Antibody substitutions at the surface of an RpiR family regulator

The target is an RpiR family transcriptional regulator from Ligilactobacillus saerimneri, possibly a single domain of it: MNDQNIINVIYSKLAGMRPTDQKIAQVLLEDPTRAVDFTISQLARLATVSDASVTRFCKSLALTGFHQLKIELAKAANDQTNYYQQVNADNIQKSIG

The starting binder is an antibody Fv: VH: QVQLVQSGAEVKKPGSSVKVSCKASGYTFTDFEMHWVRQAPGQGLEWMGWIFPLFDETQYNEKFKGRVTITADKSTSTAYMELSSLRSEDTAVYYCARIDDGDEYWGQGTTVTVSS VL: DIQMTQSPSSLSASVGDRVTITCKASQNISKFLAWYQQKPGKAPKSLISSASKLISGVPSRFSGSGSGTDFTLTISSLQPEDFATYFCQQDYSDAITFGQGTKVEIK

In silico complex, binder last:
């Protein structure tokens, strides 16, 4: 699987994020497969932030905005499904490529 | 090319209001925060607040809350800052700015002079 | 609000000198600090973002470093065009704040 998908990028940056960005990231990381279906307002409400904050979060990840984030989440959801299936089967493999 | 063009200099009496405009071009106006920053003569920079035009959402520096109103007109790609109940210490150059990580643009500044 | 304190308030240096300006935040702001240059009568110009990321088009003699609360802007070899006032700025919180400025004068 691709170690550089957006979920892995969010994990790697989480500790260094602004507090508002961390709130958004935590919502996305709690259920990455369901995050694909969020609207911007649903994500903002769940994270207890404004819609503008979600847009700023996306730009902090070098994305153009929420639409591109949803595309990257959709890509990662396919990767996460394969990753979770592999982890459950093997219980050891951490290398992802 | 990104440009931020501000309205001209203003001379105001104490107790009045001023409204400064900032017309943006060369980018999608609604996609970015527009900030207002002022600088009194010989002093440092002071952030006043921002607007995100897509959502018409604002945040204000608490020092100015109650006296500052930031608005945007999406149809003209123009942001506005209105400061009311002017005092002599409000004499400053007022800037609009698109402040992004590594990609910043500033207006030319608008001098507002508050004198009796 | 997060207070940003710069040192020194002003300095005088010769062309070719190494100049160091510091900025201290009142709380941990991670790497969310920018440096600006401002010349008289002009709008500020961004030099450094994210504590150490050099802005495109800025000469490589400018560098930034720092962690948590303590940040440094360095000009490795001062040039005549570097005569200006320098500001730090945090955007860790939603309420942006600036340092009070450091005026660099050439002897």
């Amino acid at each position: 699987m691709n170690d550089q998908n957006i979920i892995n990028v969010i994990y790697s940056k989480l500790a260094g994020m602004r507090p508002t960005d961390q709130k958004i990231a935590q919502v996305l990381l709690e259920d990455p497969t369901r995050a694909v279906d969020f609207t911007i307002s649903q994500l903002a409400r769940l994270a207890t932030v404004s819609d503008a904050s979600v847009t700023r979060f996306c730009k902090s990840l070098a994305l153009t905005g929420f639409h591109q984030l949803k595309i990257e989440l959709a890509k990662a959801a396919n990767d996460q499904t394969n990753y979770y299936q592999q982890v459950n089967a093997d219980n050891i493999q951490k290398s992802i490529g | 090319q990104v440009q931020l063009v501000q309205s001209g200099a203003e001379v105001k009496k104490p107790g009045s209001s001023v409204k400064v405009s900032c017309k943006a071009s060369g980018y999608t106006f609604t996609d970015f925060e527009m900030h207002w920053v002022r600088q009194a003569p010989g002093q440092g920079l002071e952030w006043m607040g921002w607007i995100f035009p897509l959502f018409d959402e604002t945040q204000y520096n608490e020092k100015f809350k109650g006296r500052v109103t930031i608005t945007a007109d999406k149809s003209t790609s123009t942001a506005y800052m209105e400061l009311s109940s002017l005092r002599s210490e409000d004499t400053a150059v007022y800037y609009c700015a698109r402040i992004d990580d590594g990609d910043e643009y500033w207006g030319q500044g608008t001098t507002v002079t508050v004198s009796s | 609000d997060i207070q940003m304190t710069q040192s020194p308030s002003s300095l005088s240096a010769s062309v070719g000198d190494r100049v160091t300006i510091t900025c201290k935040a009142s709380q941990n702001i991670s790497k969310f600090l920018a440096w600006y240059q401002q010349k008289p009568g002009k709008a500020p110009k961004s030099l450094i973002s994210s504590a150490s990321k050099l802005i495109s088009g800025v000469p490589s003699r400018f560098s930034g470093s720092g962690s948590g609360t303590d940040f440094t802007l360095t000009i490795s070899s001062l040039q005549p065009e570097d005569f200006a006032t320098y500001f730090c700025q945090q955007d860790y919180s939603d309420a942006i704040t600036f340092g009070q400025g450091t005026k660099v004068e050439i002897k």

Binder residues carry H: for the heavy chain or L: for the light chain, and target residues have no prefix. Numbering is sequential along each chain, rather than by an antibody scheme. The structures are computed, so every binding effect is a prediction and not a measurement.

The site is largely helical. The light chain meets target Gly16 through Pro19, while the heavy chain covers Ile40, Ser50 through Ala52, Thr55 and the basic residues Arg56 and Lys59. Each design is made from, and compared with, the best so far, called the template.

H:Asp31 hydrogen bonds through its backbone to Lys59, H:Phe32 grazes that lysine, and L:Ser30 brushes Gly16. Are H:p.Asp31Gln, H:p.Phe32Glu and L:p.Ser30Tyr together likely to hurt the interaction? Yes, they are predicted to hurt it. The design has no reliable placement on the target, so contacts cannot show which substitution is responsible.

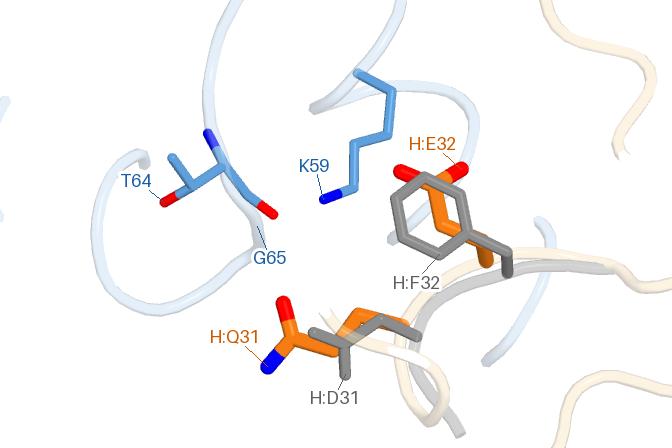
H:p.Asp31Gln and H:p.Phe32Glu beside Lys59, Thr64 and Gly65, with old side chains gray, new ones orange and target residues blue. The close-ups each come from a single predicted structure, whose polar contacts are dashed; the description keeps to bonds found in a majority of the models.

L:Phe32 rests against Gly16, Met17 and Arg18, and L:Asp91 holds Arg18 by a salt bridge and a backbone hydrogen bond. Does a design with L:p.Phe32Asp and L:p.Asp91Trp, plus H:p.Asp31Gln at the Lys59 contact, retain, exceed or fall short of the template's binding? It is predicted to fall far short. Its contacts are uncertain, but removing a ring and adding a bulky one elsewhere may spoil the fit around Arg18.

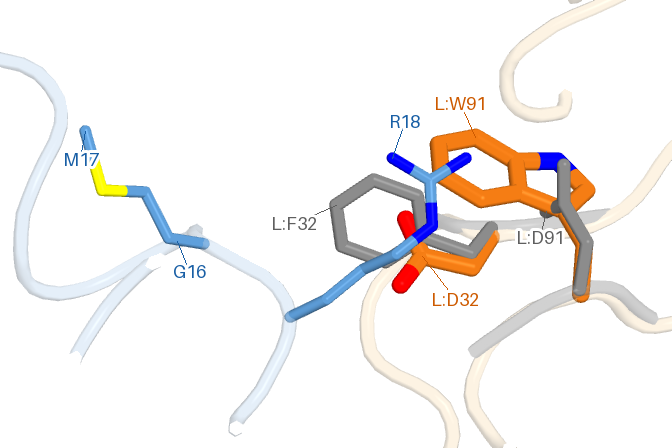
L:p.Phe32Asp and L:p.Asp91Trp, laid onto the template's pose, with Gly16, Met17 and Arg18.

H:Phe55 lies against Ile40, Asp51 and Ala52. Is binding impaired by H:p.Phe55Trp together with H:p.Asp31Asn, where the backbone bonds to Lys59? Yes, predicted binding is impaired. No dependable pose emerges. Tryptophan may be too large for the Ile40 patch, though the charge lost at H:31 could also matter.

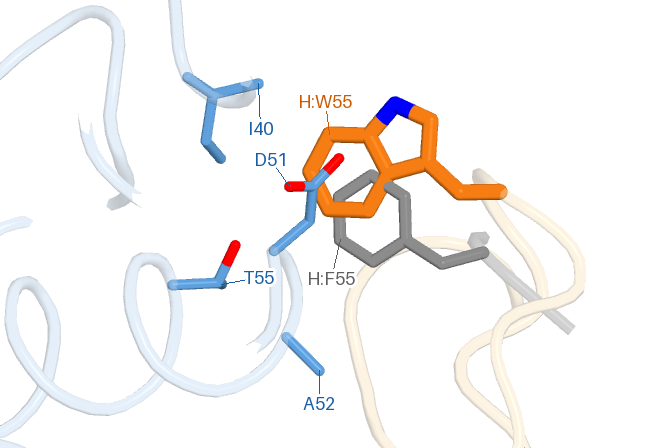
H:p.Phe55Trp with Ile40, Asp51, Ala52 and Thr55.

H:Phe52 touches Ala52 and Thr55, while L:Asp91 pairs with Arg18. Do H:p.Phe52Leu and L:p.Asp91Ser bring about stronger binding than the template's? No, modelled binding weakens. Both side chains shrink, but without a trustworthy structure the loss cannot be assigned to either.

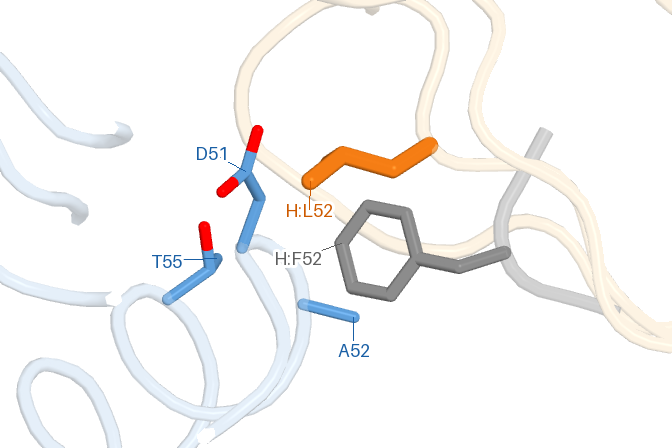
H:p.Phe52Leu with Asp51, Ala52 and Thr55.

L:Tyr92 sits against Pro19. What effect does L:p.Tyr92Asp have on affinity? Predicted affinity decreases. Where the aspartate would sit is unclear. Aromatic rings pack well on proline, and a short, charged side chain is probably a poor replacement for that surface.

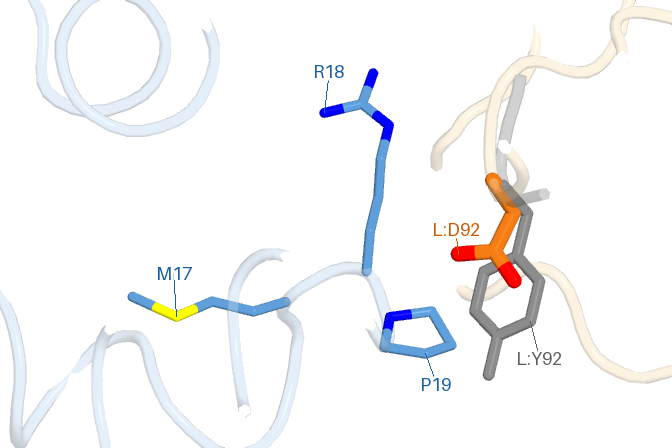
L:p.Tyr92Asp, laid onto the template's pose, with Met17, Arg18 and Pro19.

L:Asp94 makes only glancing contact with Thr20 and Arg56. Would swapping in L:p.Asp94Leu be an upgrade for binding? No, the prediction is a downgrade. The new contacts are unresolved, but an acid plausibly suits the neighboring hydroxyl and positive charge better than a hydrocarbon does.

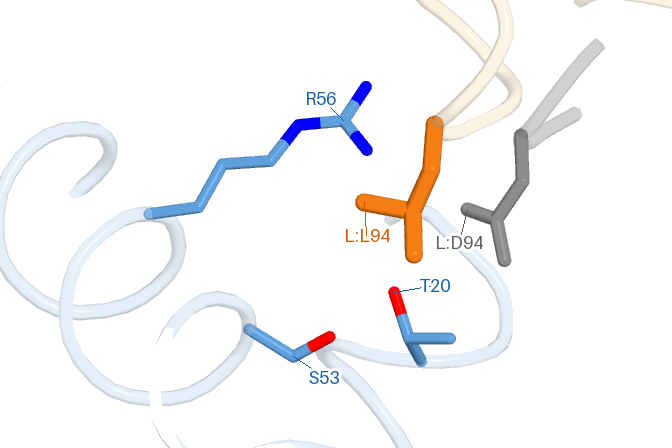
L:p.Asp94Leu with Thr20, Ser53 and Arg56.

The template is still the starting design, with L:Phe32 against Gly16, Met17 and Arg18. Is L:p.Phe32His likely to hurt the interaction? No, it is predicted to help greatly, and this design becomes the template. Histidine still leans on Arg18 and adds a hydrogen bond to the backbone of Gly16. Nearby, L:Ser30 settles against Gly16 and the backbones of L:Tyr92 and L:Ser93 bond to Arg18, although L:Asp91 loses its salt bridge. The likely advantage is a ring that stays flat against arginine while also satisfying a polar backbone group, which phenylalanine cannot do.

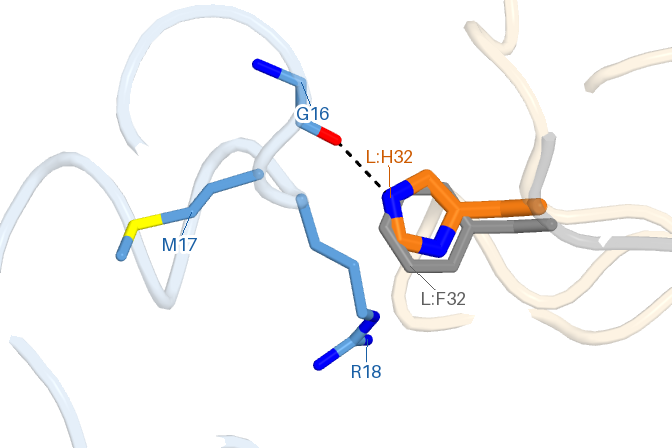
L:p.Phe32His with Gly16, Met17 and Arg18.

H:Glu57 hydrogen bonds to Ser50 and the backbone of Ala52, while L:Tyr92 engages Arg18 and Pro19. With H:p.Glu57Ile and L:p.Tyr92Lys, does binding match, exceed or fall short of the template's? It falls far short in the prediction, with no credible bound arrangement. Isoleucine cannot make the glutamate's hydrogen bonds, and lysine brings positive charge near Arg18, so either could be costly.

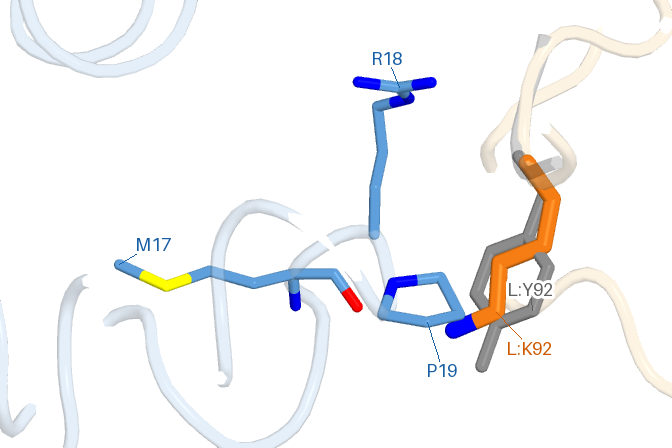
L:p.Tyr92Lys, laid onto the template's pose, with Met17, Arg18 and Pro19.

L:His32 bonds to Gly16 and touches Arg18, which the backbone of L:Asp91 also holds. Is binding impaired by L:p.His32Ser with L:p.Asp91Trp? Yes, computed binding is severely impaired. The geometry is uncertain, but serine may be too short to stand in for histidine, and tryptophan may crowd Arg18.

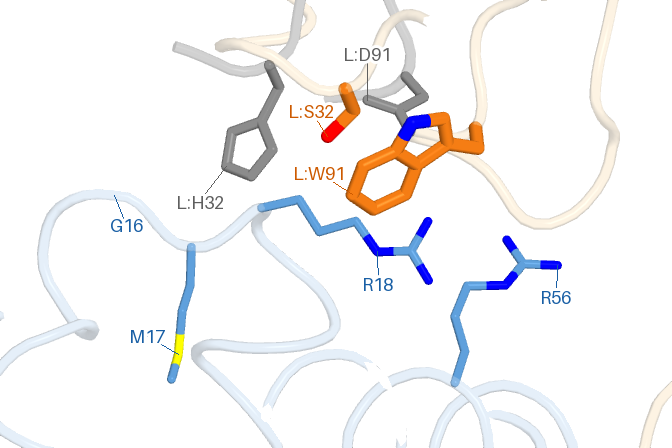
L:p.Asp91Trp and L:p.His32Ser with Gly16, Met17, Arg18 and Arg56.

H:Phe32 just reaches Lys59, and H:Phe55 covers Ile40, Asp51 and Ala52. Do H:p.Phe32Lys and H:p.Phe55Gln produce stronger binding? No, predicted binding weakens sharply, and the complex cannot be placed with confidence. The new lysine may repel Lys59, and glutamine offers Ile40 less nonpolar surface.

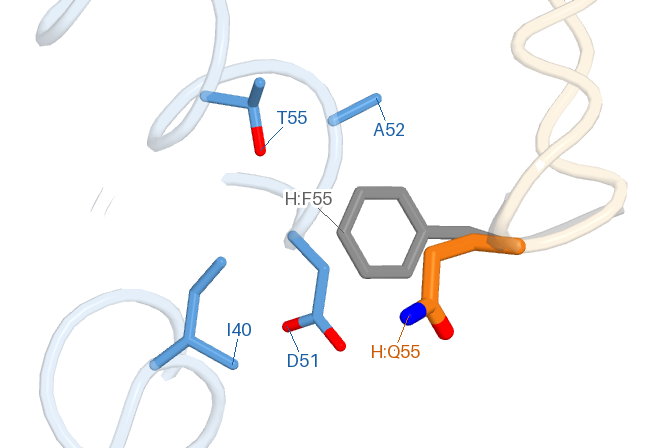
H:p.Phe55Gln, laid onto the template's pose, with Ile40, Asp51, Ala52 and Thr55.

H:Glu33 forms a salt bridge with Arg56, and L:Tyr92 lies over Arg18 and Pro19. How do H:p.Glu33Phe and L:p.Tyr92Leu affect affinity? Modelled affinity decreases greatly. No new contacts can be trusted, but the loss of a charge pair, of the ring beside Pro19, or of both is a reasonable explanation.

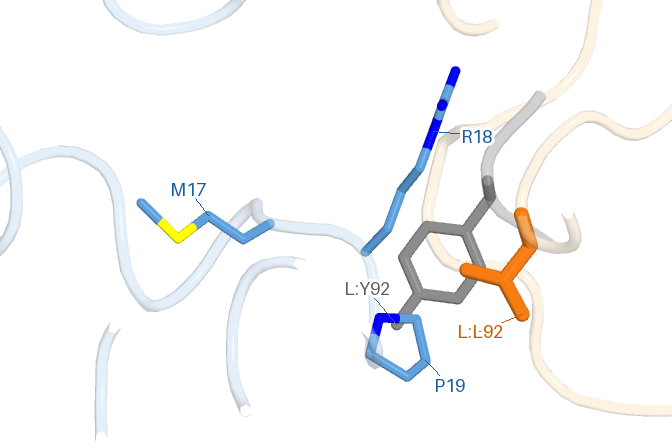
L:p.Tyr92Leu with Met17, Arg18 and Pro19.

Suppose a design takes H:p.Phe55Tyr at the Ile40 patch, L:p.His32Phe at the Gly16 hydrogen bond and L:p.Tyr92Phe at the Arg18 and Pro19 contact. Would that be an upgrade? No, it is a large predicted downgrade, with no well-defined pose. Undoing the histidine substitution could explain much of this, so the effects of adding a hydroxyl at H:55 and removing one at L:92 remain unknown.

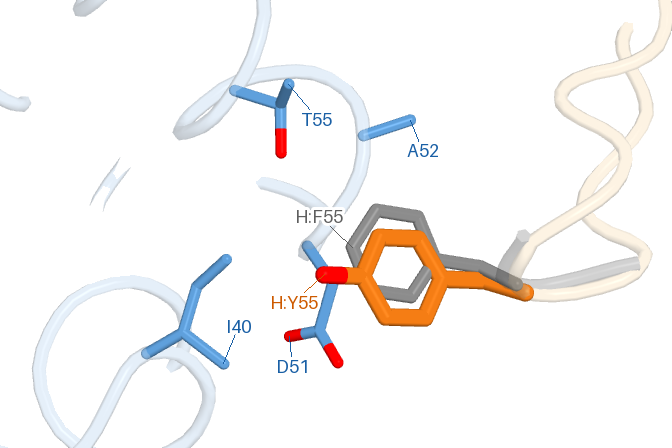
H:p.Phe55Tyr, laid onto the template's pose, with Ile40, Asp51, Ala52 and Thr55.

H:Phe52 contacts Ala52 and Thr55, H:Leu54 has no lasting target contact, and L:Ser30 rests on Gly16. Are H:p.Phe52Gln, H:p.Leu54Met and L:p.Ser30Asn likely to hurt the interaction? No, they are expected to help, and all three enter the template. H:Gln52 keeps only the Ala52 contact, H:Met54 stays unengaged, and L:Asn30 skims Ala15, Gly16 and Met17. Elsewhere, H:Phe32 now presses against Lys59. These contacts do not clearly explain the gain, but a ring at H:52 appears dispensable in this combination.

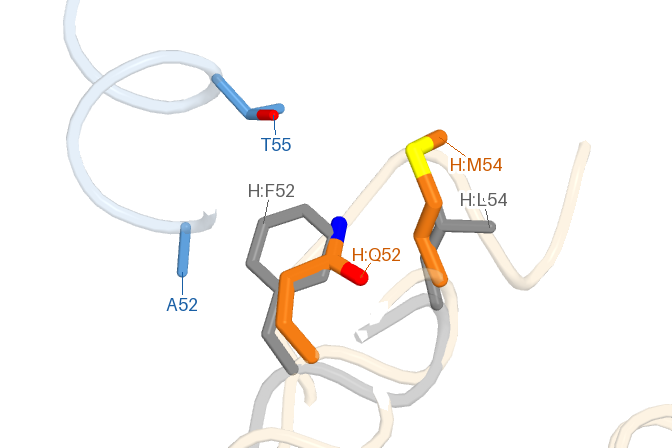
H:p.Phe52Gln and H:p.Leu54Met with Ala52 and Thr55.

H:Asp100 has no regular partner on the target, while the backbone of L:Ser93 bonds to Arg18. Does a design with H:p.Asp100Ser and L:p.Ser93Asp retain, exceed or fall short of the template's binding? It exceeds it in the prediction, and both substitutions are carried forward. H:Ser100 only brushes Lys59, L:Asp93 makes no persistent contact, and the backbone bond from L:Tyr92 to Arg18 disappears. However, L:Asn30 now bonds to the backbone of Ala15 and touches Gly16, and L:Asp94 hydrogen bonds to Thr20. The benefit may be indirect, through repositioned loops, and cannot be credited to either substitution alone.

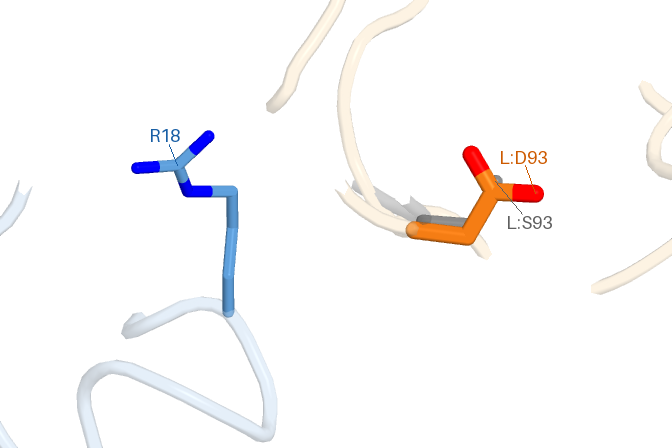
L:p.Ser93Asp with Arg18.

H:Asp101 does not consistently touch the target. Is binding impaired by H:p.Asp101Gln? No, predicted binding is about the same, and the template is kept. Glutamine reaches Ser60 and H:Phe55 gains contact with Thr55, but L:Asn30 loses its bond to Ala15 and L:Asp94 lets go of Thr20. The gains and losses may cancel.

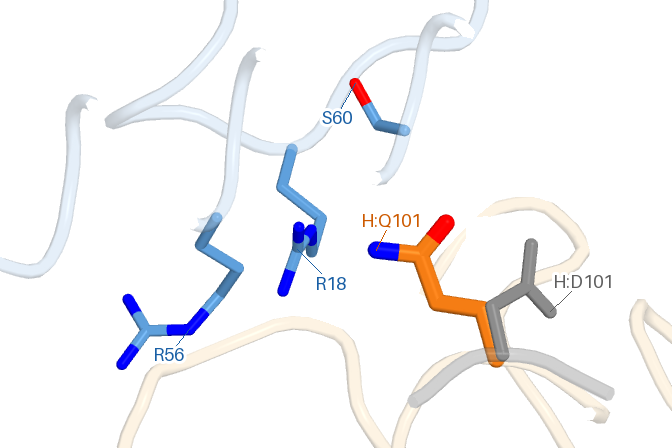
H:p.Asp101Gln with Arg18, Arg56 and Ser60.

In this template, H:Asp31 lightly touches Thr55, Lys59 and Thr64. Does H:p.Asp31Trp bring about stronger binding? No, computed binding is much weaker. Tryptophan packs against those residues and Gly65, while H:Glu33 gains packing with Arg56 and H:Phe55 with Thr55. Yet L:Asp94 loses its hold on Thr20. That also happens with H:p.Asp101Gln at little predicted cost, so a likelier cause is the added bulk or the removal of an acid near Lys59. More contact need not mean a better design.

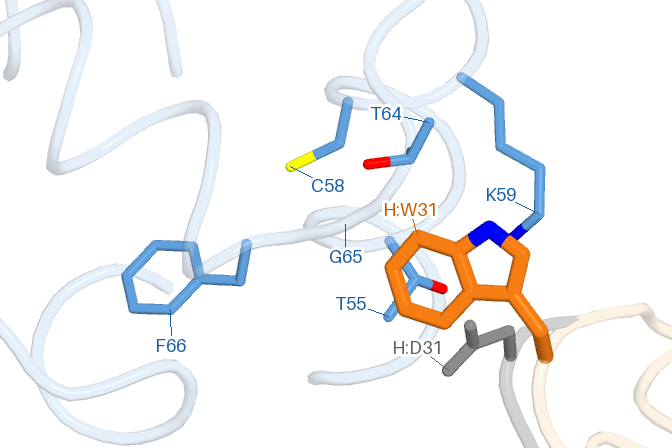
H:p.Asp31Trp with Thr55, Cys58, Lys59, Thr64, Gly65 and Phe66.

H:Ile99 makes no stable contact with the target. What does H:p.Ile99Leu do to affinity? It has no discernible predicted effect and is not adopted. Leucine is likewise unengaged, and L:Asp94 loses packing against Thr20 and Arg56. Exchanging similar nonpolar residues away from the target probably changes little that matters.

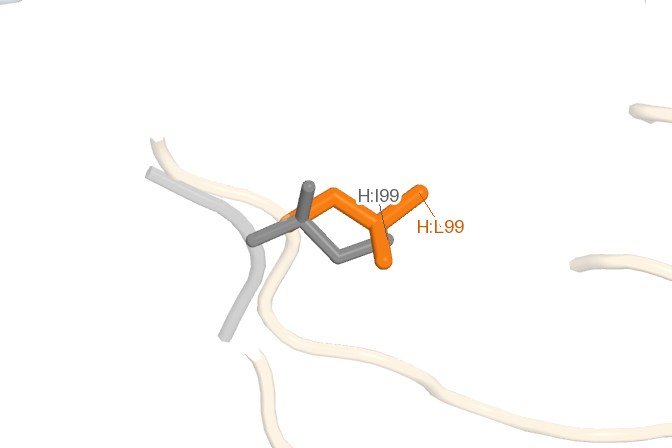
H:p.Ile99Leu, with no target residue close enough to draw.

L:Ile96 also lacks a steady partner on the target. Would swapping in L:p.Ile96Pro be an upgrade for binding? No, the prediction is more of a wash, and the template stands. Proline makes no lasting contact either, and L:Asp94 loses its hydrogen bond and packing with Thr20. The loop seems to tolerate proline, and the Thr20 contact appears not to be essential.

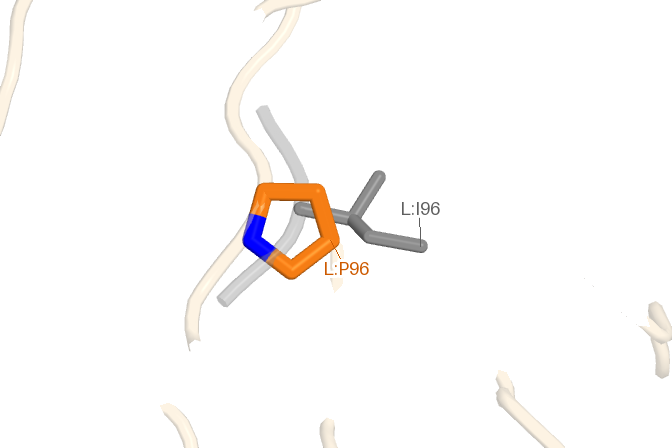
L:p.Ile96Pro, with no target residue near enough to show.

The best design overall carries H:p.Phe52Gln, H:p.Leu54Met, H:p.Asp100Ser, L:p.Ser30Asn, L:p.Phe32His and L:p.Ser93Asp. It is predicted to bind far better than the starting design, and its interface is modelled with confidence. Its sequence is: VH: QVQLVQSGAEVKKPGSSVKVSCKASGYTFTDFEMHWVRQAPGQGLEWMGWIQPMFDETQYNEKFKGRVTITADKSTSTAYMELSSLRSEDTAVYYCARISDGDEYWGQGTTVTVSS VL: DIQMTQSPSSLSASVGDRVTITCKASQNINKHLAWYQQKPGKAPKSLISSASKLISGVPSRFSGSGSGTDFTLTISSLQPEDFATYFCQQDYDDAITFGQGTKVEIK

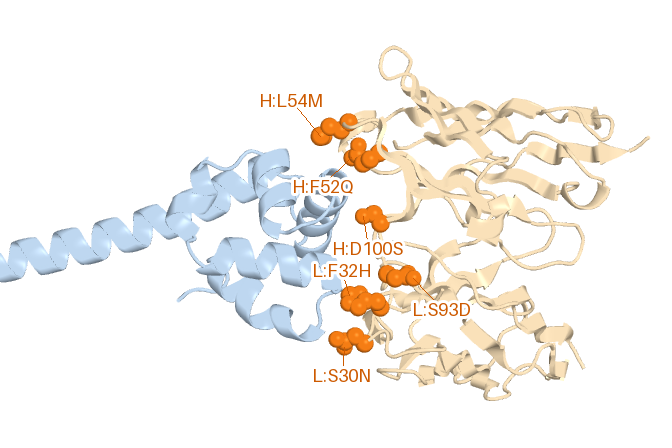
The whole final complex, with the target pale blue, the binder pale orange and side chains that differ from the start as orange spheres.

What does this target want from a binder? Along Ala15 to Pro19, the predictions favor flat rings and hydrogen bond partners for the target's backbone. The clearest case is histidine at L:32, which bonds to Gly16 while lying against Arg18. Single substitutions also support tyrosine over aspartate at L:92, beside Pro19, and aspartate over leucine at L:94, which in the best design bonds to Thr20 and forms a salt bridge with Arg56. L:Asn30 and the backbone of L:Asp91 complete this side.

On the heavy chain, the favored design has H:Glu33 paired with Arg56, H:Glu57 bonded to Ser50 and the Ala52 backbone, H:Phe55 over Ile40, H:Trp50 and H:Gln52 against Ala52, and H:Phe32 against Lys59. Support for these comes from modelled contacts and combined substitutions, so it is less certain.

The predictions argue against tryptophan at H:31, an acid in place of the ring at L:92 and a greasy side chain at L:94. More tentatively, they disfavor tryptophan at L:91, nonpolar replacements for the interface glutamates, and new positive charge near Arg18 or Lys59.